Interviewer: What surface of the target does the binder cover?

Designer: It covers a run of strands and neighbouring loops on a pentapeptide repeat-containing protein from Dietzia, where an exposed tryptophan lies among acidic side chains and arginines. The binder is a 65-residue minibinder with two helices. Every structure and binding verdict here comes from computation, not from experiment.

Interviewer: The target sequence is: MARTTPTKPPVIKALTLGDLKDADAVELGAGGDYMDLGFSGADISGLDLVGANFDGCELSGMTADGAKLSDIRAVDTRITGVNAPTLNLAGSSLDTVVFEGCRFGAIDMVEASLRSVRFTECKIEWINLRGSHLRDVEFVGCKLGEFDLADSRLSRVRFGECAVTELDLARSELSHVDLRGLEVFAVRNAADLAGATMSAEQVAQMAEVFAAHLGIHIEN

The starting binder, our initial reference, is: MSEKERELEILFEQFRKERDELDKDLDERYKNGSSVSEIDEFQREHHKAFSELFKEFFKIIRDFF

Folding the sequences together gives this model.
């Protein structure tokens, strides 16, 4: 017997960093292993960090335009005040990671794996999360432009006080995806919202989107 | 709108068109009942193609700012 349950919130592990040793960004390189280190105030634009590992780290106040962070693994890591017109995080694995006050123009996170991740007060103009796996992810106070989650699996994802210009969920599996805290200006295909949780007010606000999907002509 | 804004809009529309063409083939494979393994393999190739399109587009757009 199947039971209908209320939408479950994400389970986000509290991120508590101990005393971090200050480290110079010059130490950063591809495949590096970084544990209990704080990096602050550096310009790492264009830097090759492919396959780097961060455990218990803080990256703060950095400029990272075009930084290559594909295939990184980050665990118990805080990322604060990072600015990057473009950023490559393709294939990254993030577990218990917090992004705070970051600004990204375009961030490539294709086929990324996010577990227990929170984005707080971030502005992201375009994010590619195609083929990603999001489990226990939360966005709070974020402004998102083009939010591409096609071909993804989402479990327990929530938004609080967020806005998105266009949302793409094509071919995605949604389990406990709570959109009630997300103002959505456009969705690429209304049918792709199947499985998401919305308030009655949100559904009413999106009536024209649903009408267009159904082929209903609206004439004034 | 300025000429620069008009050029950017044309580029965004071109990107969306190319994106839609890439997505169309994958959507059809889902609809036509391809095997799970065939869909998974094609999907990985599709994501690689899309990521390259995504990266090339943003290189172009950056030159406008």
């Amino acid at each position: 017997m199947a039971r209908t349950t209320p939408t479950k919130p994400p389970v986000i592990k509290a991120l508590t960093l101990g005393d971090l040793k200050d480290a110079d960004a010059v130490e950063l390189g591809a495949g590096g292993d970084y544990m209990d280190l704080g990096f602050s105030g550096a310009d790492i634009s264009g830097l090759d960090l492919v396959g780097a590992n961060f455990d218990g780290c803080e990256l703060s106040g950095m400029t990272a335009d075009g930084a290559k962070l594909s295939d990184i693994r980050a665990v118990d890591t805080r990322i604060t005040g990072v600015n990057a017109p473009t950023l490559n995080l393709a294939g990254s694995s993030l577990d218990t990671v917090v992004f705070e006050g970051c600004r990204f123009g375009a961030i490539d996170m294709v086929e990324a794996s996010l577990r227990s991740v929170r984005f707080t007060e971030c502005k992201i103009e375009w994010i590619n999360l195609r083929g990603s796996h999001l489990r226990d992810v939360e966005f709070v106070g974020c402004k998102l432009g083009e939010f591409d989650l096609a071909d993804s699996r989402l479990s327990r994802v929530r938004f609080g006080e967020c806005a998105v210009t266009e949302l793409d969920l094509a071919r995605s599996e949604l389990s406990h995806v709570d959109l009630r805290g997300l103002e959505v200006f456009a969705v690429r295909n209304a049918a792709d919202l199947a499985g998401a949780t919305m308030s009655a007010e949100q559904v009413a606000q999106m009536a024209e989107v649903f009408a267009a999907h159904l082929g209903i002509h609206i004439e004034n | 709108m300025s000429e620069k804004e008009r050029e950017l809009e044309i580029l965004f529309e071109q990107f969306r068109k190319e994106r839609d063409e890439l997505d169309k083939d994958l959507d059809e494979r889902y609809k036509n009942g391809s095997s799970v393994s065939e869909i998974d393999e094609f999907q990985r190739e599709h994501h690689k193609a899309f990521s390259e399109l995504f990266k090339e587009f943003f290189k172009i757009i950056r030159d406008f700012f």

What does Phe50Val/Phe58Leu/Arg62Lys do to the binder?

Designer: It is predicted to impair binding, and the model cannot place it reliably. In the reference, all three sit on the second helix: Phe50 rests against the target's Asn128 and Arg130, Phe58 against Ala106 and Trp126, and Arg62 forms a salt bridge with Asp65. Lysine keeps the charge, so losing the rings may matter more, but the effects cannot be separated.

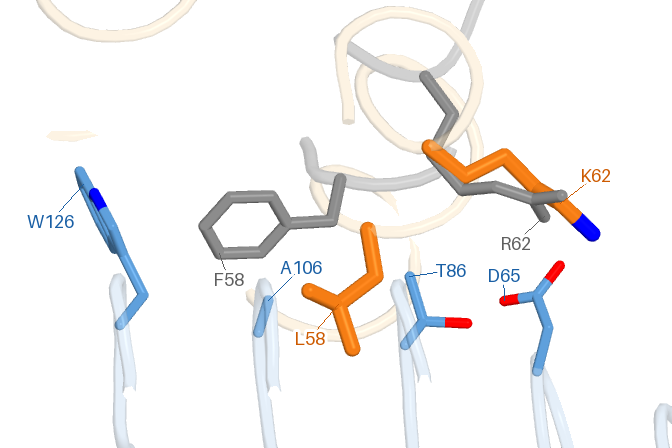
Phe58Leu and Arg62Lys near Asp65, Ala106 and Trp126, with old side chains in gray, new ones in orange and target residues in blue. Each close-up shows one of several predicted models, with close polar atoms joined by dashes; the text follows the consensus of the predictions, so the two can differ.

Interviewer: What about Phe54Tyr, on the same helix?

Designer: The score is about level, so the reference stays. Phe54 lies on the target's Ala106, Ile107, Asp108, Trp126 and Asn128. Tyrosine keeps the contacts with Asp108, Trp126 and Asn128, and hydrogen-bonds to the Ile107 backbone. Burying a hydroxyl costs it its water partners, which may cancel the gain.

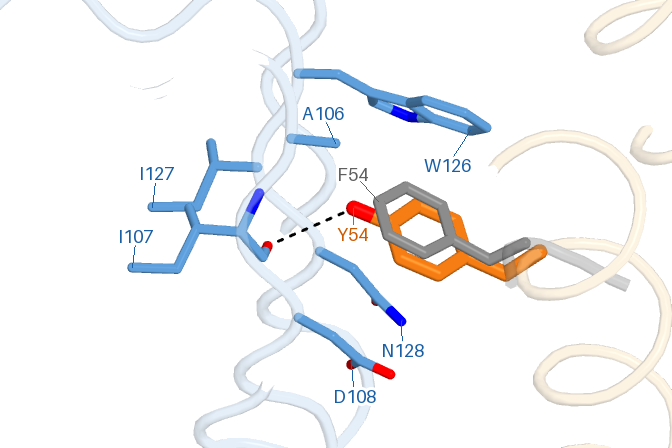
Phe54Tyr beside the target's Ile107, Asp108, Trp126 and Asn128.

Interviewer: And Phe15Tyr, on the first helix?

Designer: The predicted effect is strongly positive, and this becomes the reference. Phe15 touches the target's Trp126, whereas the tyrosine has no consistent partner, so its own contacts do not explain the gain. Elsewhere, the binder's Arg16 pairs with Glu146, Lys55 reaches Asp108 and Arg62 reaches Pro85, while Arg19 loses Glu166 and Phe57 leaves Trp126. The binder may be settling a little differently.

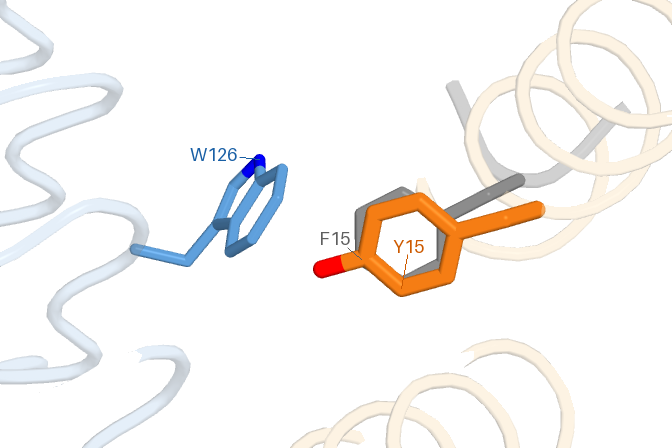
Phe15Tyr next to the target's Trp126.

Interviewer: How does Arg16Trp/Asp20Leu/Phe50Leu compare?

Designer: It is far inferior by the score, with no dependable pose. Tryptophan cannot reproduce Arg16's salt bridge to the target's Glu146, and leucine removes the Phe50 ring from Asn128 and Arg130. Asp20 only grazes Arg188, but replacing it puts a greasy group near a charge. Any of these could contribute.

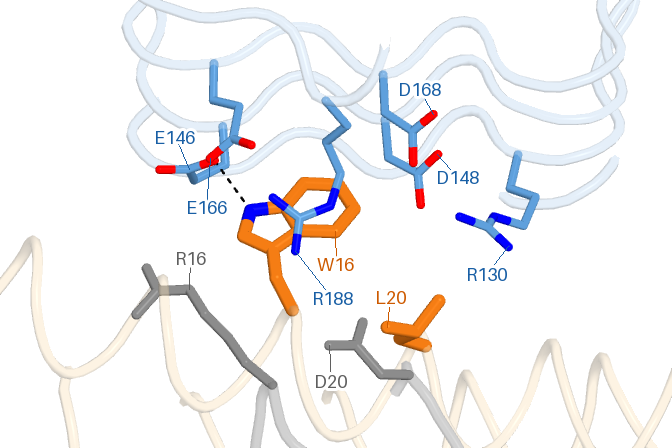
Arg16Trp and Asp20Leu near the target's Glu146, Glu166 and Arg188.

Interviewer: What happens with Ile10Glu/Phe12Glu/Ser51Lys?

Designer: This design is predicted to bind more tightly, and all three replacements carry forward. Position 10 stays clear of the target. Glu12 lies against the target's Trp126 as phenylalanine does, and adds a hydrogen bond, for which the indole NH is a natural donor. Lys51 gives up serine's hydrogen bond to Asp108, keeps the Val110 contact and reaches Glu111 for a salt bridge. The binder's Tyr15 and Arg16 also meet Trp126, and Arg19 regains Glu166, although contacts with Asp151 fade. The credit belongs to the set.

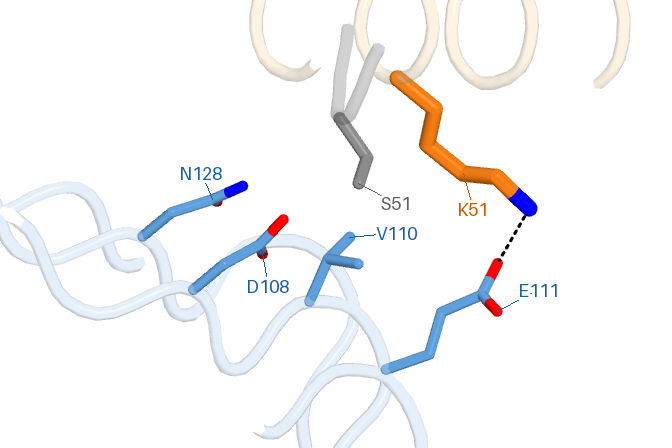
Ser51Lys among the target's Asp108, Val110 and Glu111.

Interviewer: What do the predictions say about Arg19Glu/Leu26Glu/His47Tyr?

Designer: Binding is predicted to be much weaker, and no reliable complex emerges. Arg19 pairs with the target's Glu166, despite sitting near Arg130 and Arg188, so reversing its charge may create repulsion. Leu26 rests on Arg171, and His47 hydrogen-bonds to Glu111, a bond that the longer tyrosine might not reproduce.

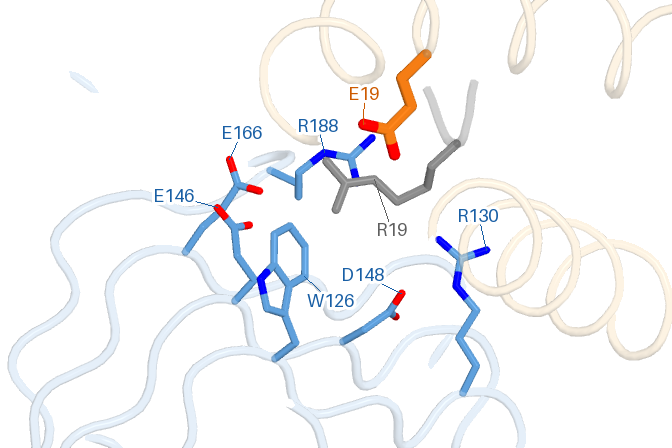
Arg19Glu, laid onto the reference pose, near the target's Arg130, Glu146, Glu166 and Arg188.

Interviewer: How about Glu12Phe/Phe50Leu/Phe54Tyr?

Designer: The predicted effect is strongly negative. Phe12 touches the target's Glu125, Trp126 and Glu146 but cannot make glutamate's hydrogen bond. Leu50 keeps Arg130 and loses Asn128. Tyr54 leaves Asp108, meets Trp126 and hydrogen-bonds to Arg130. Since Phe54Tyr alone is neutral in the starting binder, suspicion leans toward the other two.

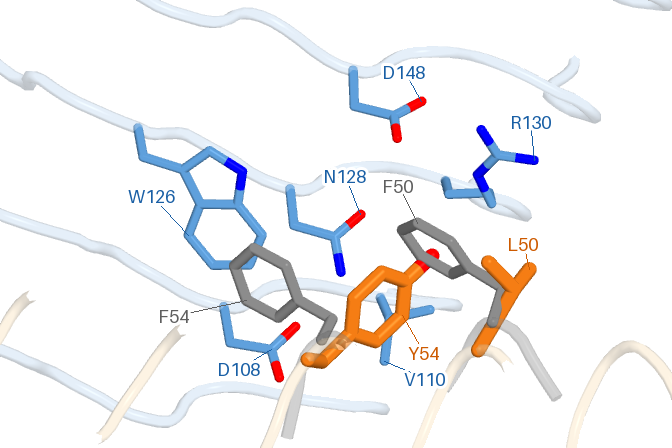
Phe54Tyr and Phe50Leu near the target's Trp126, Asn128 and Arg130.

Interviewer: Where does Arg19Leu/Tyr30His/His46Phe land?

Designer: It is markedly inferior by the score, and its placement is uncertain. Leucine cannot maintain Arg19's salt bridge with the target's Glu166. Tyr30 lies against Arg171, while His46 only skims Arg130, Asp151 and Arg171. Hydrophobic replacements may suit this charged region poorly, though none is tested separately.

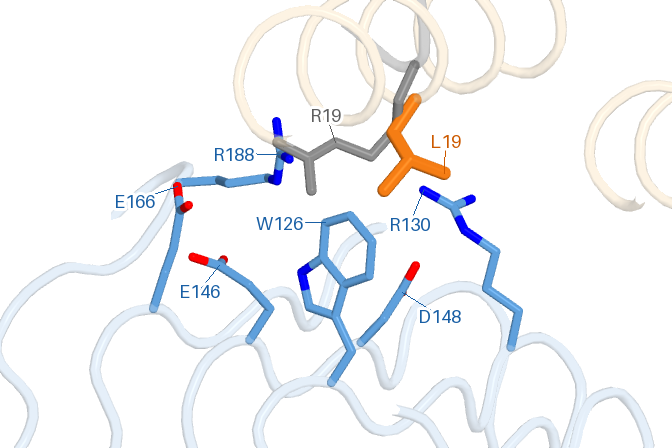
Arg19Leu near the target's Glu146, Glu166 and Arg188.

Interviewer: And Phe50Leu alone?

Designer: It is predicted to impair binding severely. Phenylalanine spans the target's Asn128 and Arg130, whereas leucine touches only Arg130. A flat ring can lie against amide and guanidinium groups in a way that a branched chain cannot, so hydrophobicity alone seems insufficient. This replacement could account for much of the loss in both earlier combinations containing it.

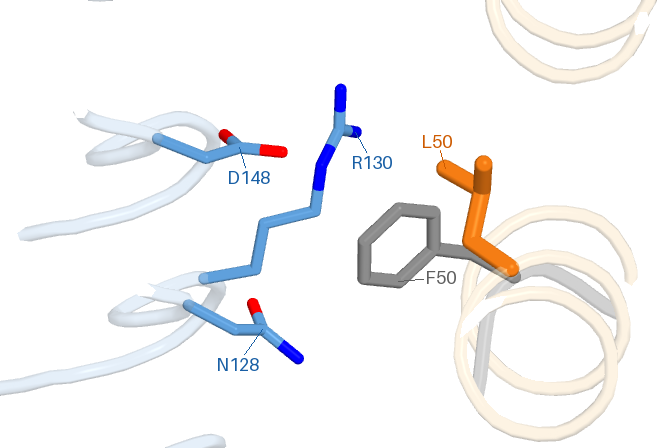
Phe50Leu beside the target's Asn128 and Arg130.

Interviewer: What follows from Glu12Gln/Arg19Met/Arg62Lys?

Designer: The design is predicted to bind far more weakly, with no settled pose. The shapes change modestly, but Glu12 loses its charge beside the target's Trp126, and methionine cannot form Arg19's salt bridge with Glu166. Lysine may also fit less well where Arg62 meets Asp65 and Thr86. Every Arg19 replacement so far accompanies a large loss, always alongside other changes.

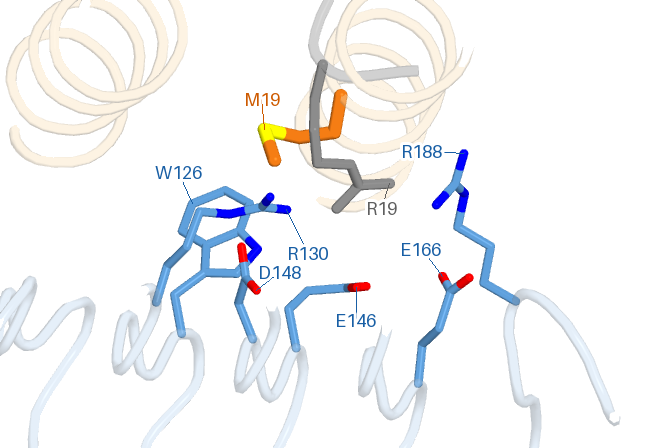
Arg19Met near the target's Arg130, Glu146 and Glu166.

Interviewer: How does His46Asn/Phe50Glu/Phe58Asn fare?

Designer: Its predicted effect is sharply negative, and the model finds no convincing arrangement. His46 is peripheral, but Phe58 now covers the target's strands from Thr86 to Asn88 and from Ala106 to Asp108. A small, polar asparagine would probably leave much of that bare. Glutamate also removes the ring at position 50, though it could in principle attract Arg130.

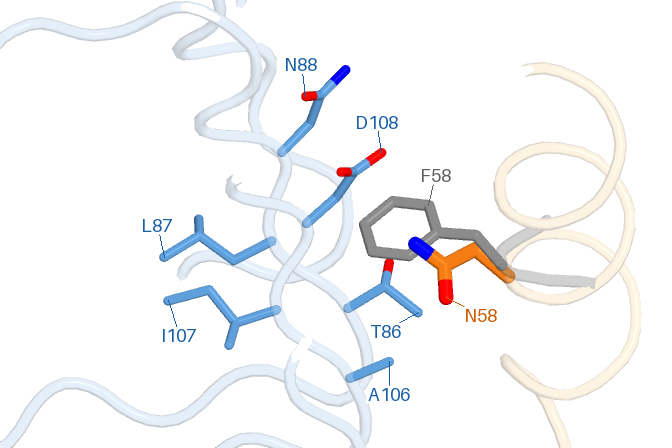
Phe58Asn over the target's Thr86, Asn88, Ala106 and Asp108.

Interviewer: What about Tyr30Ser/Phe54Thr/Phe65Thr?

Designer: By the score it is greatly inferior, without a trustworthy pose. Each replacement swaps a ring for a small hydroxyl-bearing side chain. Tyr30 covers the target's Arg171, Phe54 covers Asp108 and Asn128, and the terminal Phe65 covers Pro85, Gly105 and Glu125. Lost packing is a plausible cause, but the shares are unknown.

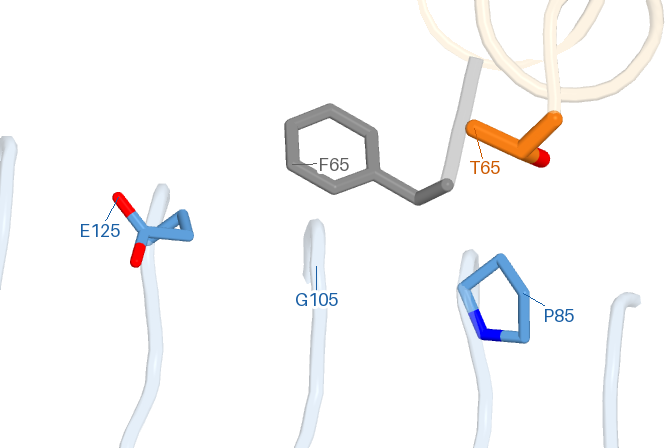
Phe65Thr near the target's Pro85, Gly105 and Glu125.

Interviewer: And Phe50His/Phe58Met/Ile61Tyr?

Designer: This is predicted to improve binding, and it becomes the reference. His50 touches only the target's Arg130, just as leucine does, so keeping a flat ring may matter more than reaching Asn128. Met58 covers less than phenylalanine but retains Thr86, Ala106 and Asp108. Ile61 hardly reaches the target, whereas Tyr61 lies on Gly105, Ala106 and Trp126. The binder's Phe54 also meets Trp126, and Arg62 hydrogen-bonds to the Asp65 backbone, while Phe65 loses Gly105 and Glu125. Tyr61 is an appealing explanation, but no design isolates it.

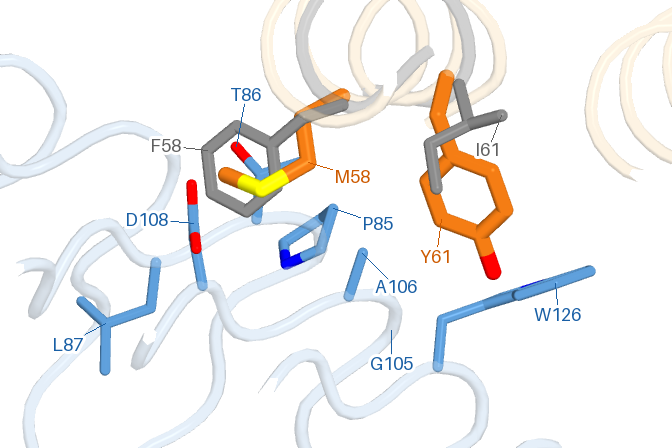
Phe58Met and Ile61Tyr against the target's Thr86, Gly105, Ala106 and Trp126.

Interviewer: What is the result of His47Lys/His50Arg/Phe54Lys?

Designer: Much weaker binding is predicted, and the pose is unresolved. Three rings become flexible, positive chains. His47 hydrogen-bonds to the target's Glu111, His50 rests on Arg130, and Phe54 sits on Asp108, Trp126 and Asn128. Arginine at 50 may repel Arg130, and nearby acidic groups apparently do not make up for the lost packing.

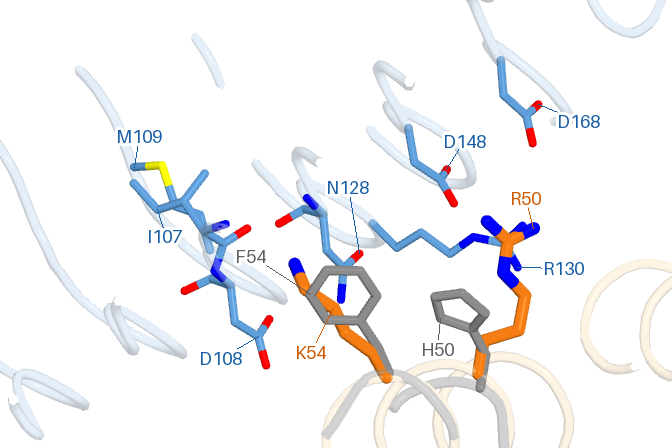
Phe54Lys and His50Arg, laid onto the reference pose, near the target's Asp108, Asn128 and Arg130.

Interviewer: How does Gln14Arg/Gly33Ser/Arg62Glu compare?

Designer: Predicted binding is essentially unchanged, and the reference stands. Positions 14 and 33 make no lasting target contact before or after. Glu62 loses arginine's salt bridge and backbone hydrogen bond with the target's Asp65, and only brushes that loop. The bridge therefore seems dispensable, unless other shifts compensate, such as a new hydrogen bond from the binder's His50 to Arg130.

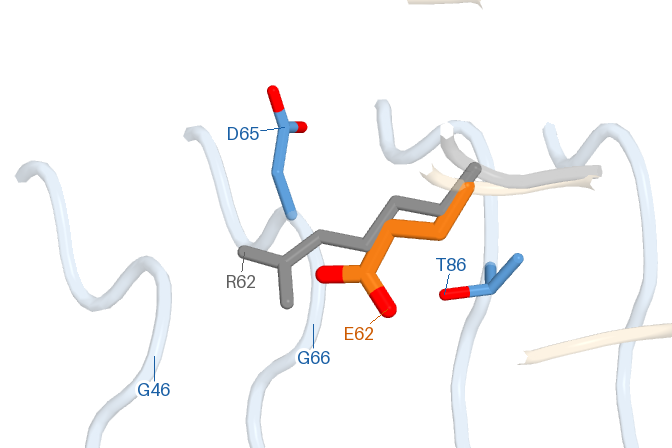
Arg62Glu near the target's Asp65, Gly66 and Thr86.

Interviewer: And Leu11Ala/Glu12Lys/His47Leu?

Designer: The predicted effect is heavily negative. Lys12 still touches the target's Trp126 but loses the hydrogen bond. Leu47 fits against Glu111, Arg130 and Gly131 but cannot hydrogen-bond to Glu111 as histidine does. Position 11 stays off the target, though shrinking it could loosen the binder's own packing. The lost polar bonds are plausible causes, neither tested alone.

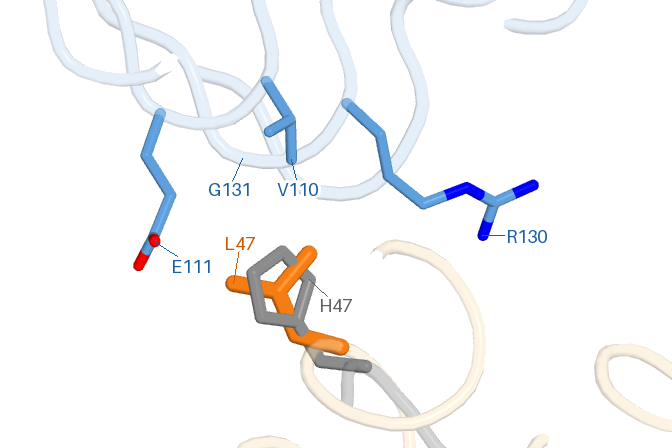
His47Leu beside the target's Glu111, Arg130 and Gly131.

Interviewer: Which design is best overall?

Designer: It is the one combining Phe15Tyr, Ile10Glu/Phe12Glu/Ser51Lys and Phe50His/Phe58Met/Ile61Tyr. It is far superior to the start by the score, and its interface is predicted with confidence.

Its sequence is: MSEKERELEELEEQYRKERDELDKDLDERYKNGSSVSEIDEFQREHHKAHKELFKEFMKIYRDFF

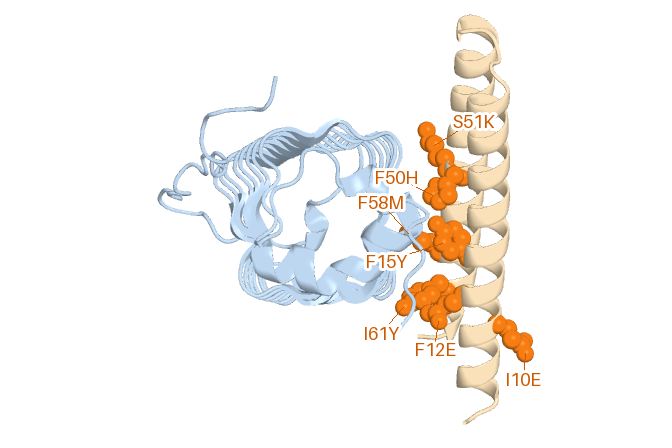
The final complex, with the target in pale blue, the binder in pale orange and side chains that differ from the start as orange spheres.

Interviewer: So what does this target want from a binder?

Designer: The predictions favor surrounding the target's Trp126 with aromatic side chains, here the binder's Tyr15, Phe54, Phe57 and Tyr61, with Glu12 adding a hydrogen bond. They favor a flat ring at 50 against Arg130, and a sizeable nonpolar side chain at 58, such as methionine, over Thr86 and Ala106.

Around that centre, they favor matched polar partners: the binder's Arg16 and Arg19 facing Glu146 and Glu166, Asp20 and Asp23 facing Arg188 and, for Asp23, Arg130, and His47 and Lys51 facing Glu111. Position 62 appears more tolerant.

They disfavor leucine at 50 most directly. With less certainty, because the changes come in groups, they also disfavor removing Arg19, giving up the hydrogen bonds at 12 and 47, and putting small polar or charged side chains at 54 or 58.